The target was a site-specific integrase from Bacillales.

Target sequence: MIILLAATCGLRRGEAIALRWEDVNFQDKTIHIRQSYTRGEKGHIFQEPKTKAGIRVIALPQITVNALKKQRVLQAEDKLAADPAYKDLGLVTQTKNGSPVNPYYFESCWLDMLRKSGLPKIRFHDLRHTHASLLLQQNVHPKVVSERLGHSSVGITLDRYSHTYGVDYGAAQEMDIVLG

Starting minibinder sequence: PSPKFLRRMKKVQKKVKKMRKKYKKGMKIVKRLRKEGKFREATILYLKLLIEIADVTNEVFNVLH

This is the structural model for those sequences.
């Protein structure tokens, strides 16, 4: 589920781990990003985003809605199997005992599984980058992409993905033509 | 390891093998599209391949965990 959320919604790893069922709206097909699972002084903790732009609502593609419904059923089975040891934090991506996924252990297992499977090395943040690049190449407005990614300004999105926009040389050439 | 686990593992390994072949074939097309300057089409195909890899590896993860 964590990998699919990154690929189809552009979530950061900590955001995907921290997503709660209360943050999922199946009727509207949306998720509300309002916390992340990040490194604190004494281990990983749940924290709100540092900026208002990090708090956002993301529309879900149908493939992701269907996967979330399946995940909910699997968690109900895990809760019954682990009772009374199950810790119900209400997370979408909880372990079989209800604990949050450890981000570094998960990414290590993911990369190791890709390597052993003979599949390409795909880092977690590569999924978010590819998601953003595709939306820009599909002519989704950069402001919409910026808001979906939780960037505080469109400038951050443009700076990271400028080659996708075909920037600068054409604009400079047009000024030469006009003024020349 | 249980007979059920071994059957699930065999199913997943078959899906991984199919995905490897699909990825190699798909990447040849992605590289051709990039050479032809069709960057939009190349990126669409690439993301589709990544999503399918994500689905297969999620099934592997579910069998192991």

All structures and binding effects described here were computed, and none was measured in an experiment.

## Variant 1: I51V

With I51V in place, the binder appeared to match the starting design in predicted binding. I51, on the binder's second helix, only grazed target A7 and I63, and the smaller valine made similarly faint contact with these and T8. The starting design remained the template, the best design so far and the basis for the next substitution.

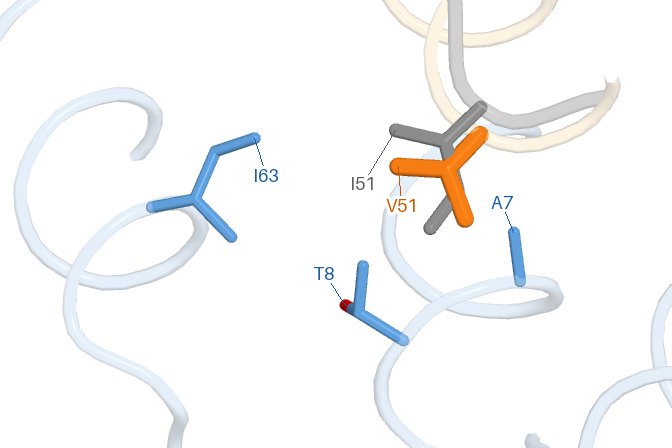
I51V near target A7, T8 and I63, with the old side chain in gray, the new one in orange and target residues in blue. These views use one predicted model apiece and draw its polar contacts as dashes; the description keeps to bonds found in a majority of the models.

## Variant 2: F61W

The substitution examined next was F61W, and predicted binding improved. On helix 2, F61 had rested against target F106 and M113. Tryptophan kept both and also reached V101 and C109, suggesting that its larger ring covered this hydrophobic patch more fully. F61W was carried forward.

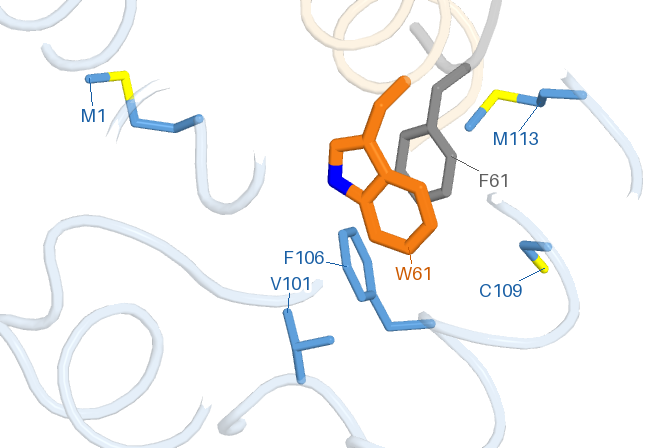
F61W with target V101, F106, C109 and M113.

## Variant 3: L50A

According to the prediction, L50A made the binder worse at holding the target. The helix 2 leucine had packed against target I122 and T130, which alanine could scarcely reach. The shorter side chain probably left that surface poorly covered, and the template kept L50.

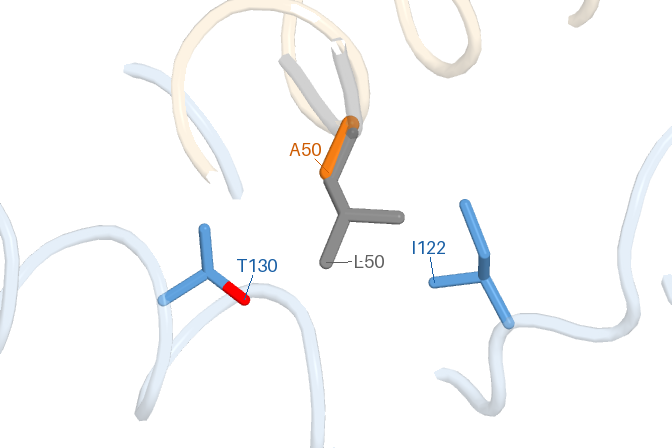
L50A beside target I122 and T130.

## Variant 4: R20F

With R20F in place, the binder was predicted to underperform the template. Both arginine and phenylalanine at this helix 1 position lay against G118 in a target loop, so the contacts did not explain the decline. R20 was retained.

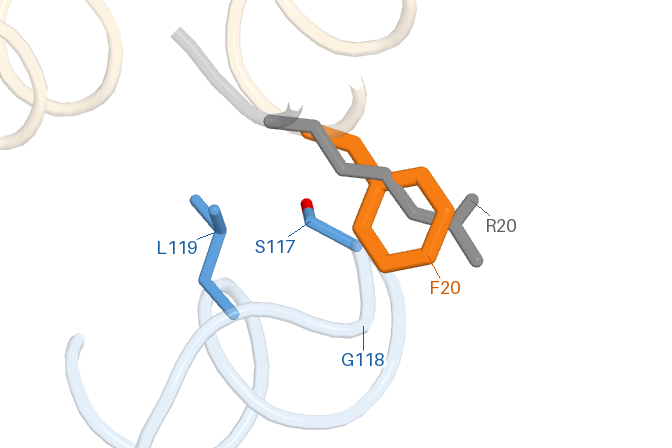
R20F near target S117, G118 and L119.

## Variant 5: R8F

For R8F, the computed consequence was weaker binding. R8, on helix 1, had only brushed target L74, and the variant could not be placed reliably on the target. So faint an original contact offered no clear explanation. The template was unchanged.

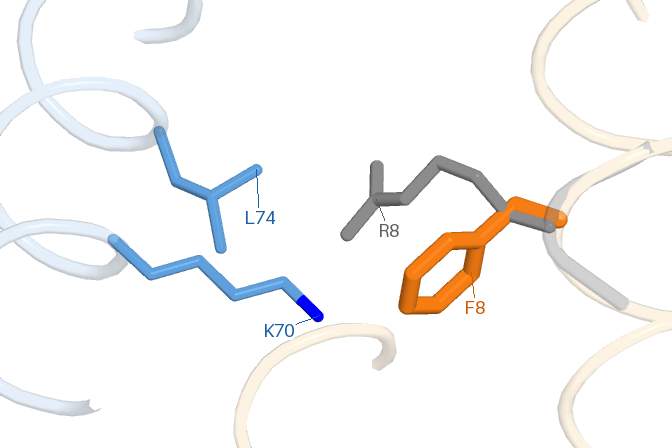
R8F near target K70 and L74, with the variant laid onto the template's pose.

## Variant 6: N58M

The prediction indicated that N58M loosened the binder's hold. N58, on helix 2, had touched target M1 and hydrogen-bonded to its backbone, a bond that methionine is poorly equipped to replace. That loss may have mattered, although the variant's binding position was too uncertain to show its contacts. N58 stayed.

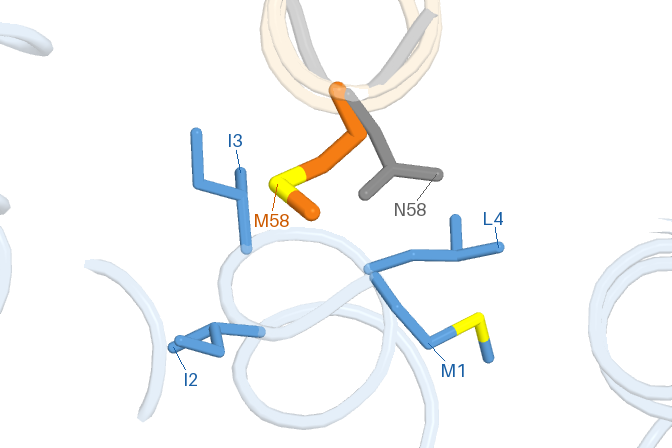
N58M near target M1, I2, I3 and L4, with the variant superimposed on the template's pose.

## Variant 7: L47H

Carrying L47H, the binder appeared to equal the template in modelled binding. L47, on helix 2, had packed against target T130, S133 and L134. Histidine kept T130 and L134 and formed a hydrogen bond to the backbone of target A7, while binder I44 and I51 gained contact with target Q138 and T8, respectively. These gains may have offset the cost of a more polar side chain. The substitution was not adopted.

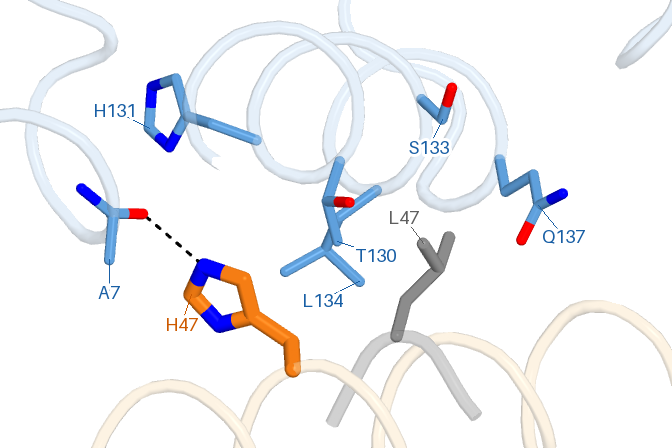
L47H with target A7, T130, S133 and L134.

## Variant 8: I44H

Here the substitution was I44H, and predicted binding held about steady. I44, on helix 2, had skimmed target L134, Q137 and Q138, and histidine only skimmed L134 and Q138. Neither seemed to contribute much in this pose, and the template kept I44.

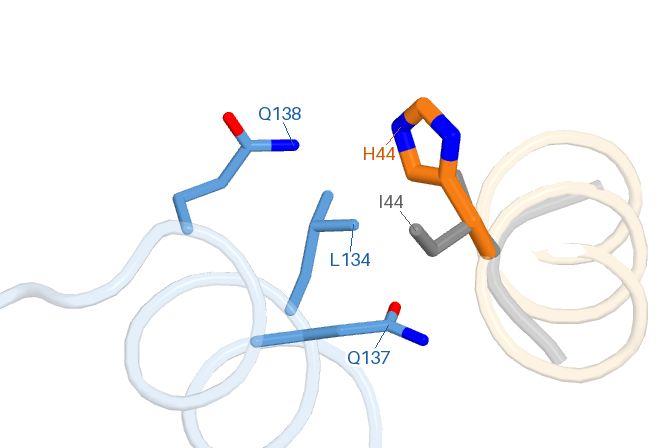
I44H near target L134, Q137 and Q138.

## Variant 9: V60L

According to the prediction, V60L made the binder better at holding the target. Both side chains at this helix 2 position packed against target M113, so no new partner accounted for the gain. The longer leucine may simply have fitted the methionine more closely. V60L joined F61W in the template.

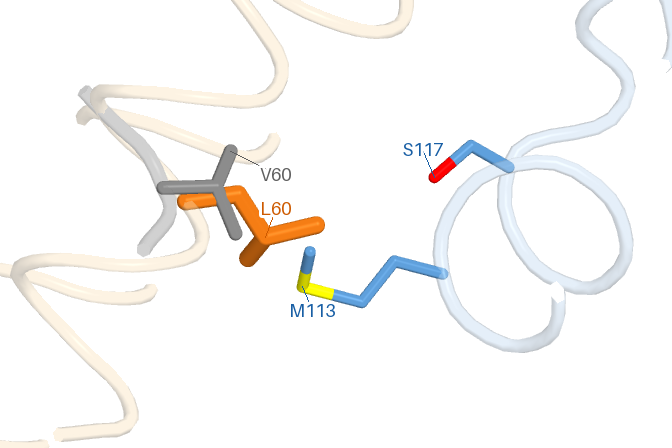
V60L beside target M113 and S117.

## Variant 10: T57M

With T57M in place, the binder was predicted to outbind the template by a wide margin. T57, on helix 2, had contacted target W110 and L114, and methionine extended this to M113 and L119. Binder A54 also gained packing against target L127, as did binder W61 against target I3. A long, flexible, nonpolar side chain evidently suited this hydrophobic cluster better than a short polar one, perhaps by filling the space between its residues. T57M was carried forward.

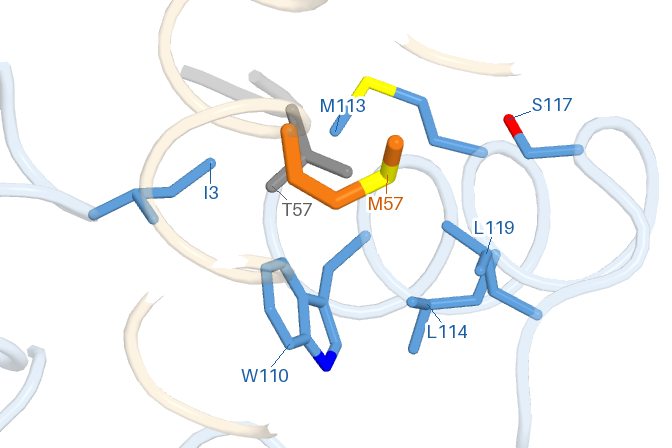
T57M among target W110, M113, L114 and L119.

## Variant 11: I53Y

When I53Y was examined, predicted binding worsened sharply. I53, on helix 2, had sat against target loop residues L119, P120 and I122. Tyrosine kept these, reached L114 and hydrogen-bonded to the P120 backbone, and further contacts appeared elsewhere. The contacts therefore did not explain the loss, though the ring may have been too bulky for the site. I53 was retained.

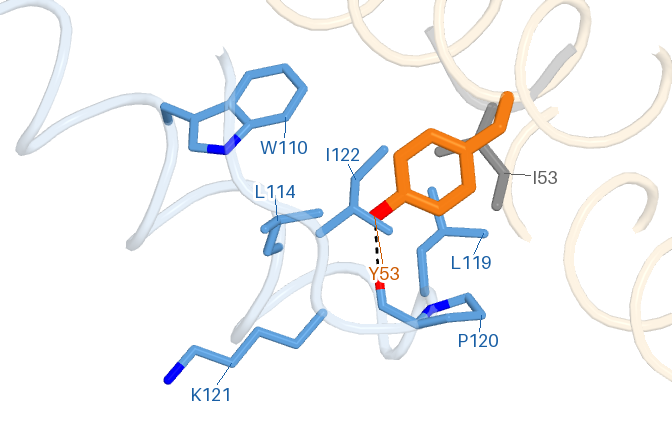
I53Y with target L114, L119, P120 and I122.

## Variant 12: R40T

In the prediction, R40T weakened the binder's hold on the target. R40, on helix 2, had lain against target Q137 and donated a hydrogen bond to its backbone. Threonine hardly touched Q137, probably because it lacked the reach. A new hydrogen bond from the binder's H65 backbone to target K96 apparently did not compensate, and R40 stayed.

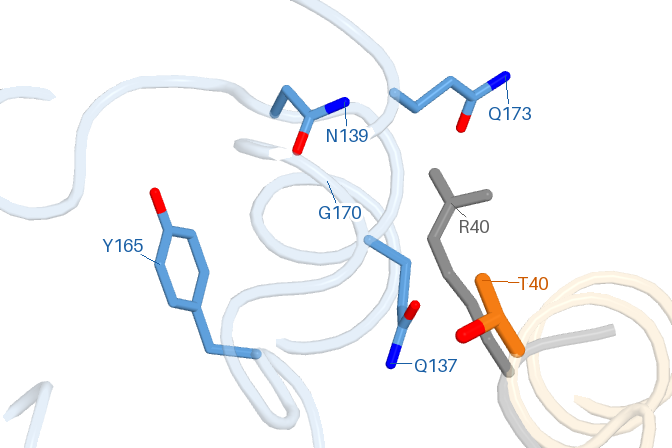
R40T near target Q137 and N139.

## Variant 13: N62F

With N62F, the binder appeared level with the template in computed binding. N62, on helix 2, had made only glancing contact with target M1. Phenylalanine packed against target L74 instead, and binder N58 gained contact with target L4. The added packing brought no clear benefit, and the template was unchanged.

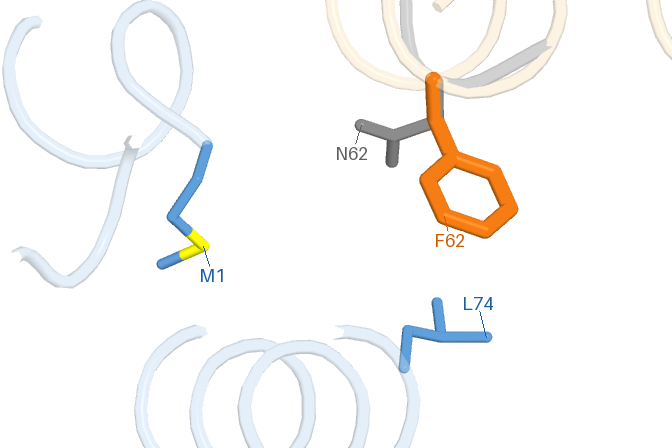
N62F with target M1 and L74.

## Variant 14: L50K

The substitution in this variant was L50K, and predicted binding held. Lysine preserved the helix 2 leucine's packing against target I122 and T130 and added a hydrogen bond to T130. Read alongside L50A, this suggested that the position needed aliphatic length, which lysine's carbon chain could supply despite its charged tip. The template kept L50.

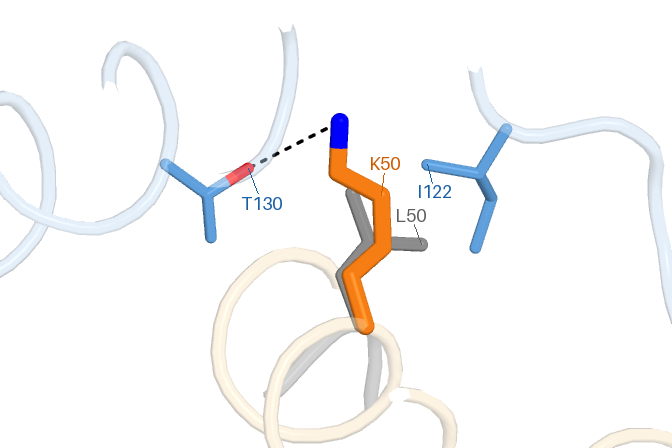
L50K beside target I122 and T130.

## Variant 15: W61F

According to the prediction, W61F made the binder far worse at holding the target. W61 had spanned target I3, V101, Y105, F106, C109 and M113, whereas the restored phenylalanine reached only F106 and M113. Binder A54, N58 and H65 also lost packing against target L127, I3 and Y105, respectively. The reversal agreed with variant 2 and suggested that tryptophan helped seat the surrounding part of helix 2. W61 was retained.

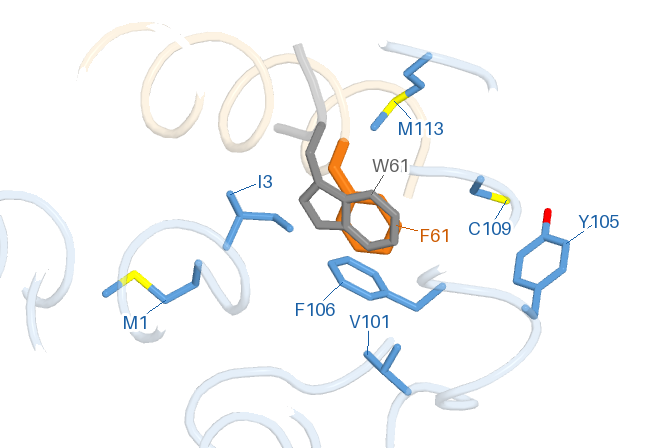
W61F among target I3, V101, Y105, F106, C109 and M113.

## Variant 16: M57H

With M57H in place, predicted binding fell far below that of the template. Histidine kept methionine's contacts with target W110 and M113 but exchanged L114 and L119 for F106. The binder shifted, so that its R20 lost the hydrogen bond to the target S117 backbone and its R8 approached the like-charged target K96. A rigid polar ring seemed a poor fit at this helix 2 position, and M57 stayed.

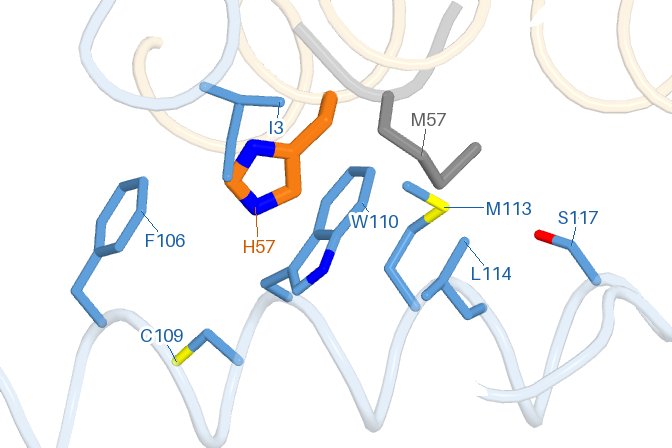
M57H with target F106, W110, M113 and L114.

## Variant 17: M57W

For M57W, the modelled consequence was much weaker binding. Tryptophan packed against target I3, F106, C109, W110 and M113, but it too lost L114 and L119 and shifted the binder. Since both rings behaved this way, the site probably rewarded methionine's slim, flexible shape as well as its hydrophobicity. The template again kept M57.

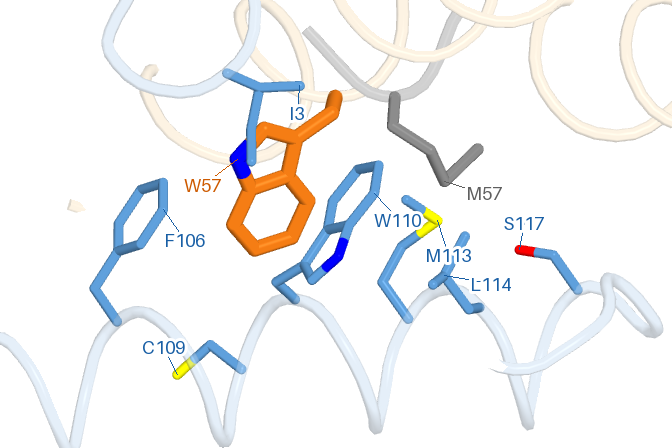
M57W with target I3, F106, C109, W110, M113 and L114.

## Variant 18: R20L

By the prediction, R20L left the binder about as good at holding the target. In this template, R20 on helix 1 hydrogen-bonded to the target S117 backbone and rested against G118. Leucine packed against target L119 instead, perhaps an even trade. Arginine thus seemed replaceable here, although phenylalanine had fared worse in an earlier template. R20L was not adopted.

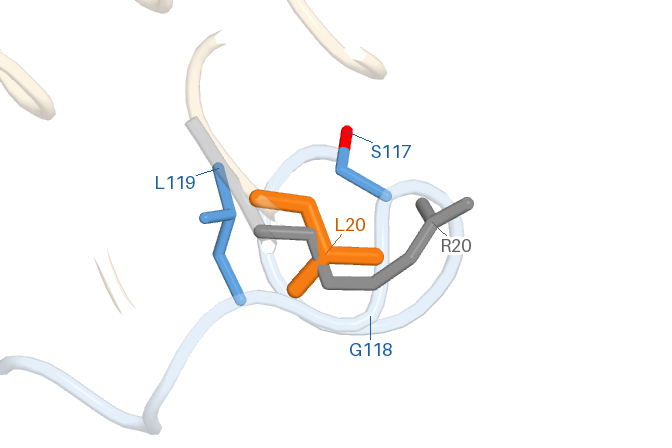
R20L near target S117, G118 and L119.

## The final design and the target's preferences

The best design was variant 10, which combined F61W, V60L and T57M. It was predicted to bind far better than the starting design, and its interface was modelled with confidence.

Final sequence: PSPKFLRRMKKVQKKVKKMRKKYKKGMKIVKRLRKEGKFREATILYLKLLIEIADVMNELWNVLH

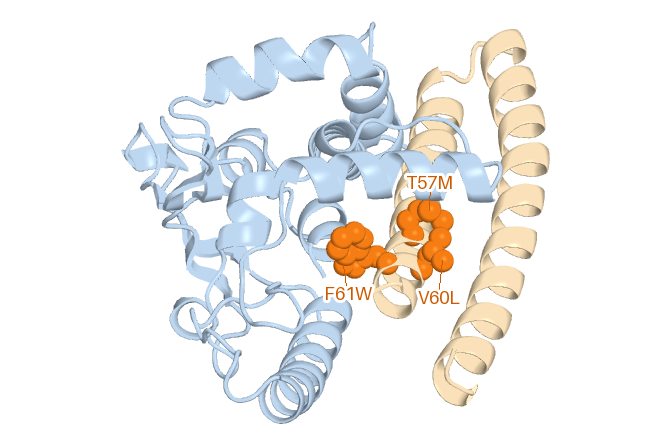
The final complex, with the target in pale blue, the binder in pale orange and the substituted side chains M57, L60 and W61 as orange spheres.

The predictions favored a hydrophobic group near the end of the binder's second helix. This comprised a flexible methionine at 57 against target W110, M113, L114 and L119, a leucine at 60 against target M113, and a broad tryptophan at 61 across the patch around target F106. Further along the same face, they favored isoleucine over tyrosine at 53 and a side chain at 50 long enough to reach target I122 and T130. They also favored keeping binder R40 and N58, which hydrogen-bonded to the target backbone at Q137 and M1, respectively.

Binder positions 44, 47, 51 and 62 each tolerated the substitution tried, and position 20 accepted leucine, all without a clear predicted gain. Extra contacts alone were an unreliable guide. The predictions disfavored rings at 53 and 57, phenylalanine at 8 and 20, methionine at 58, and shrinking the side chains at 40, 50 and 61.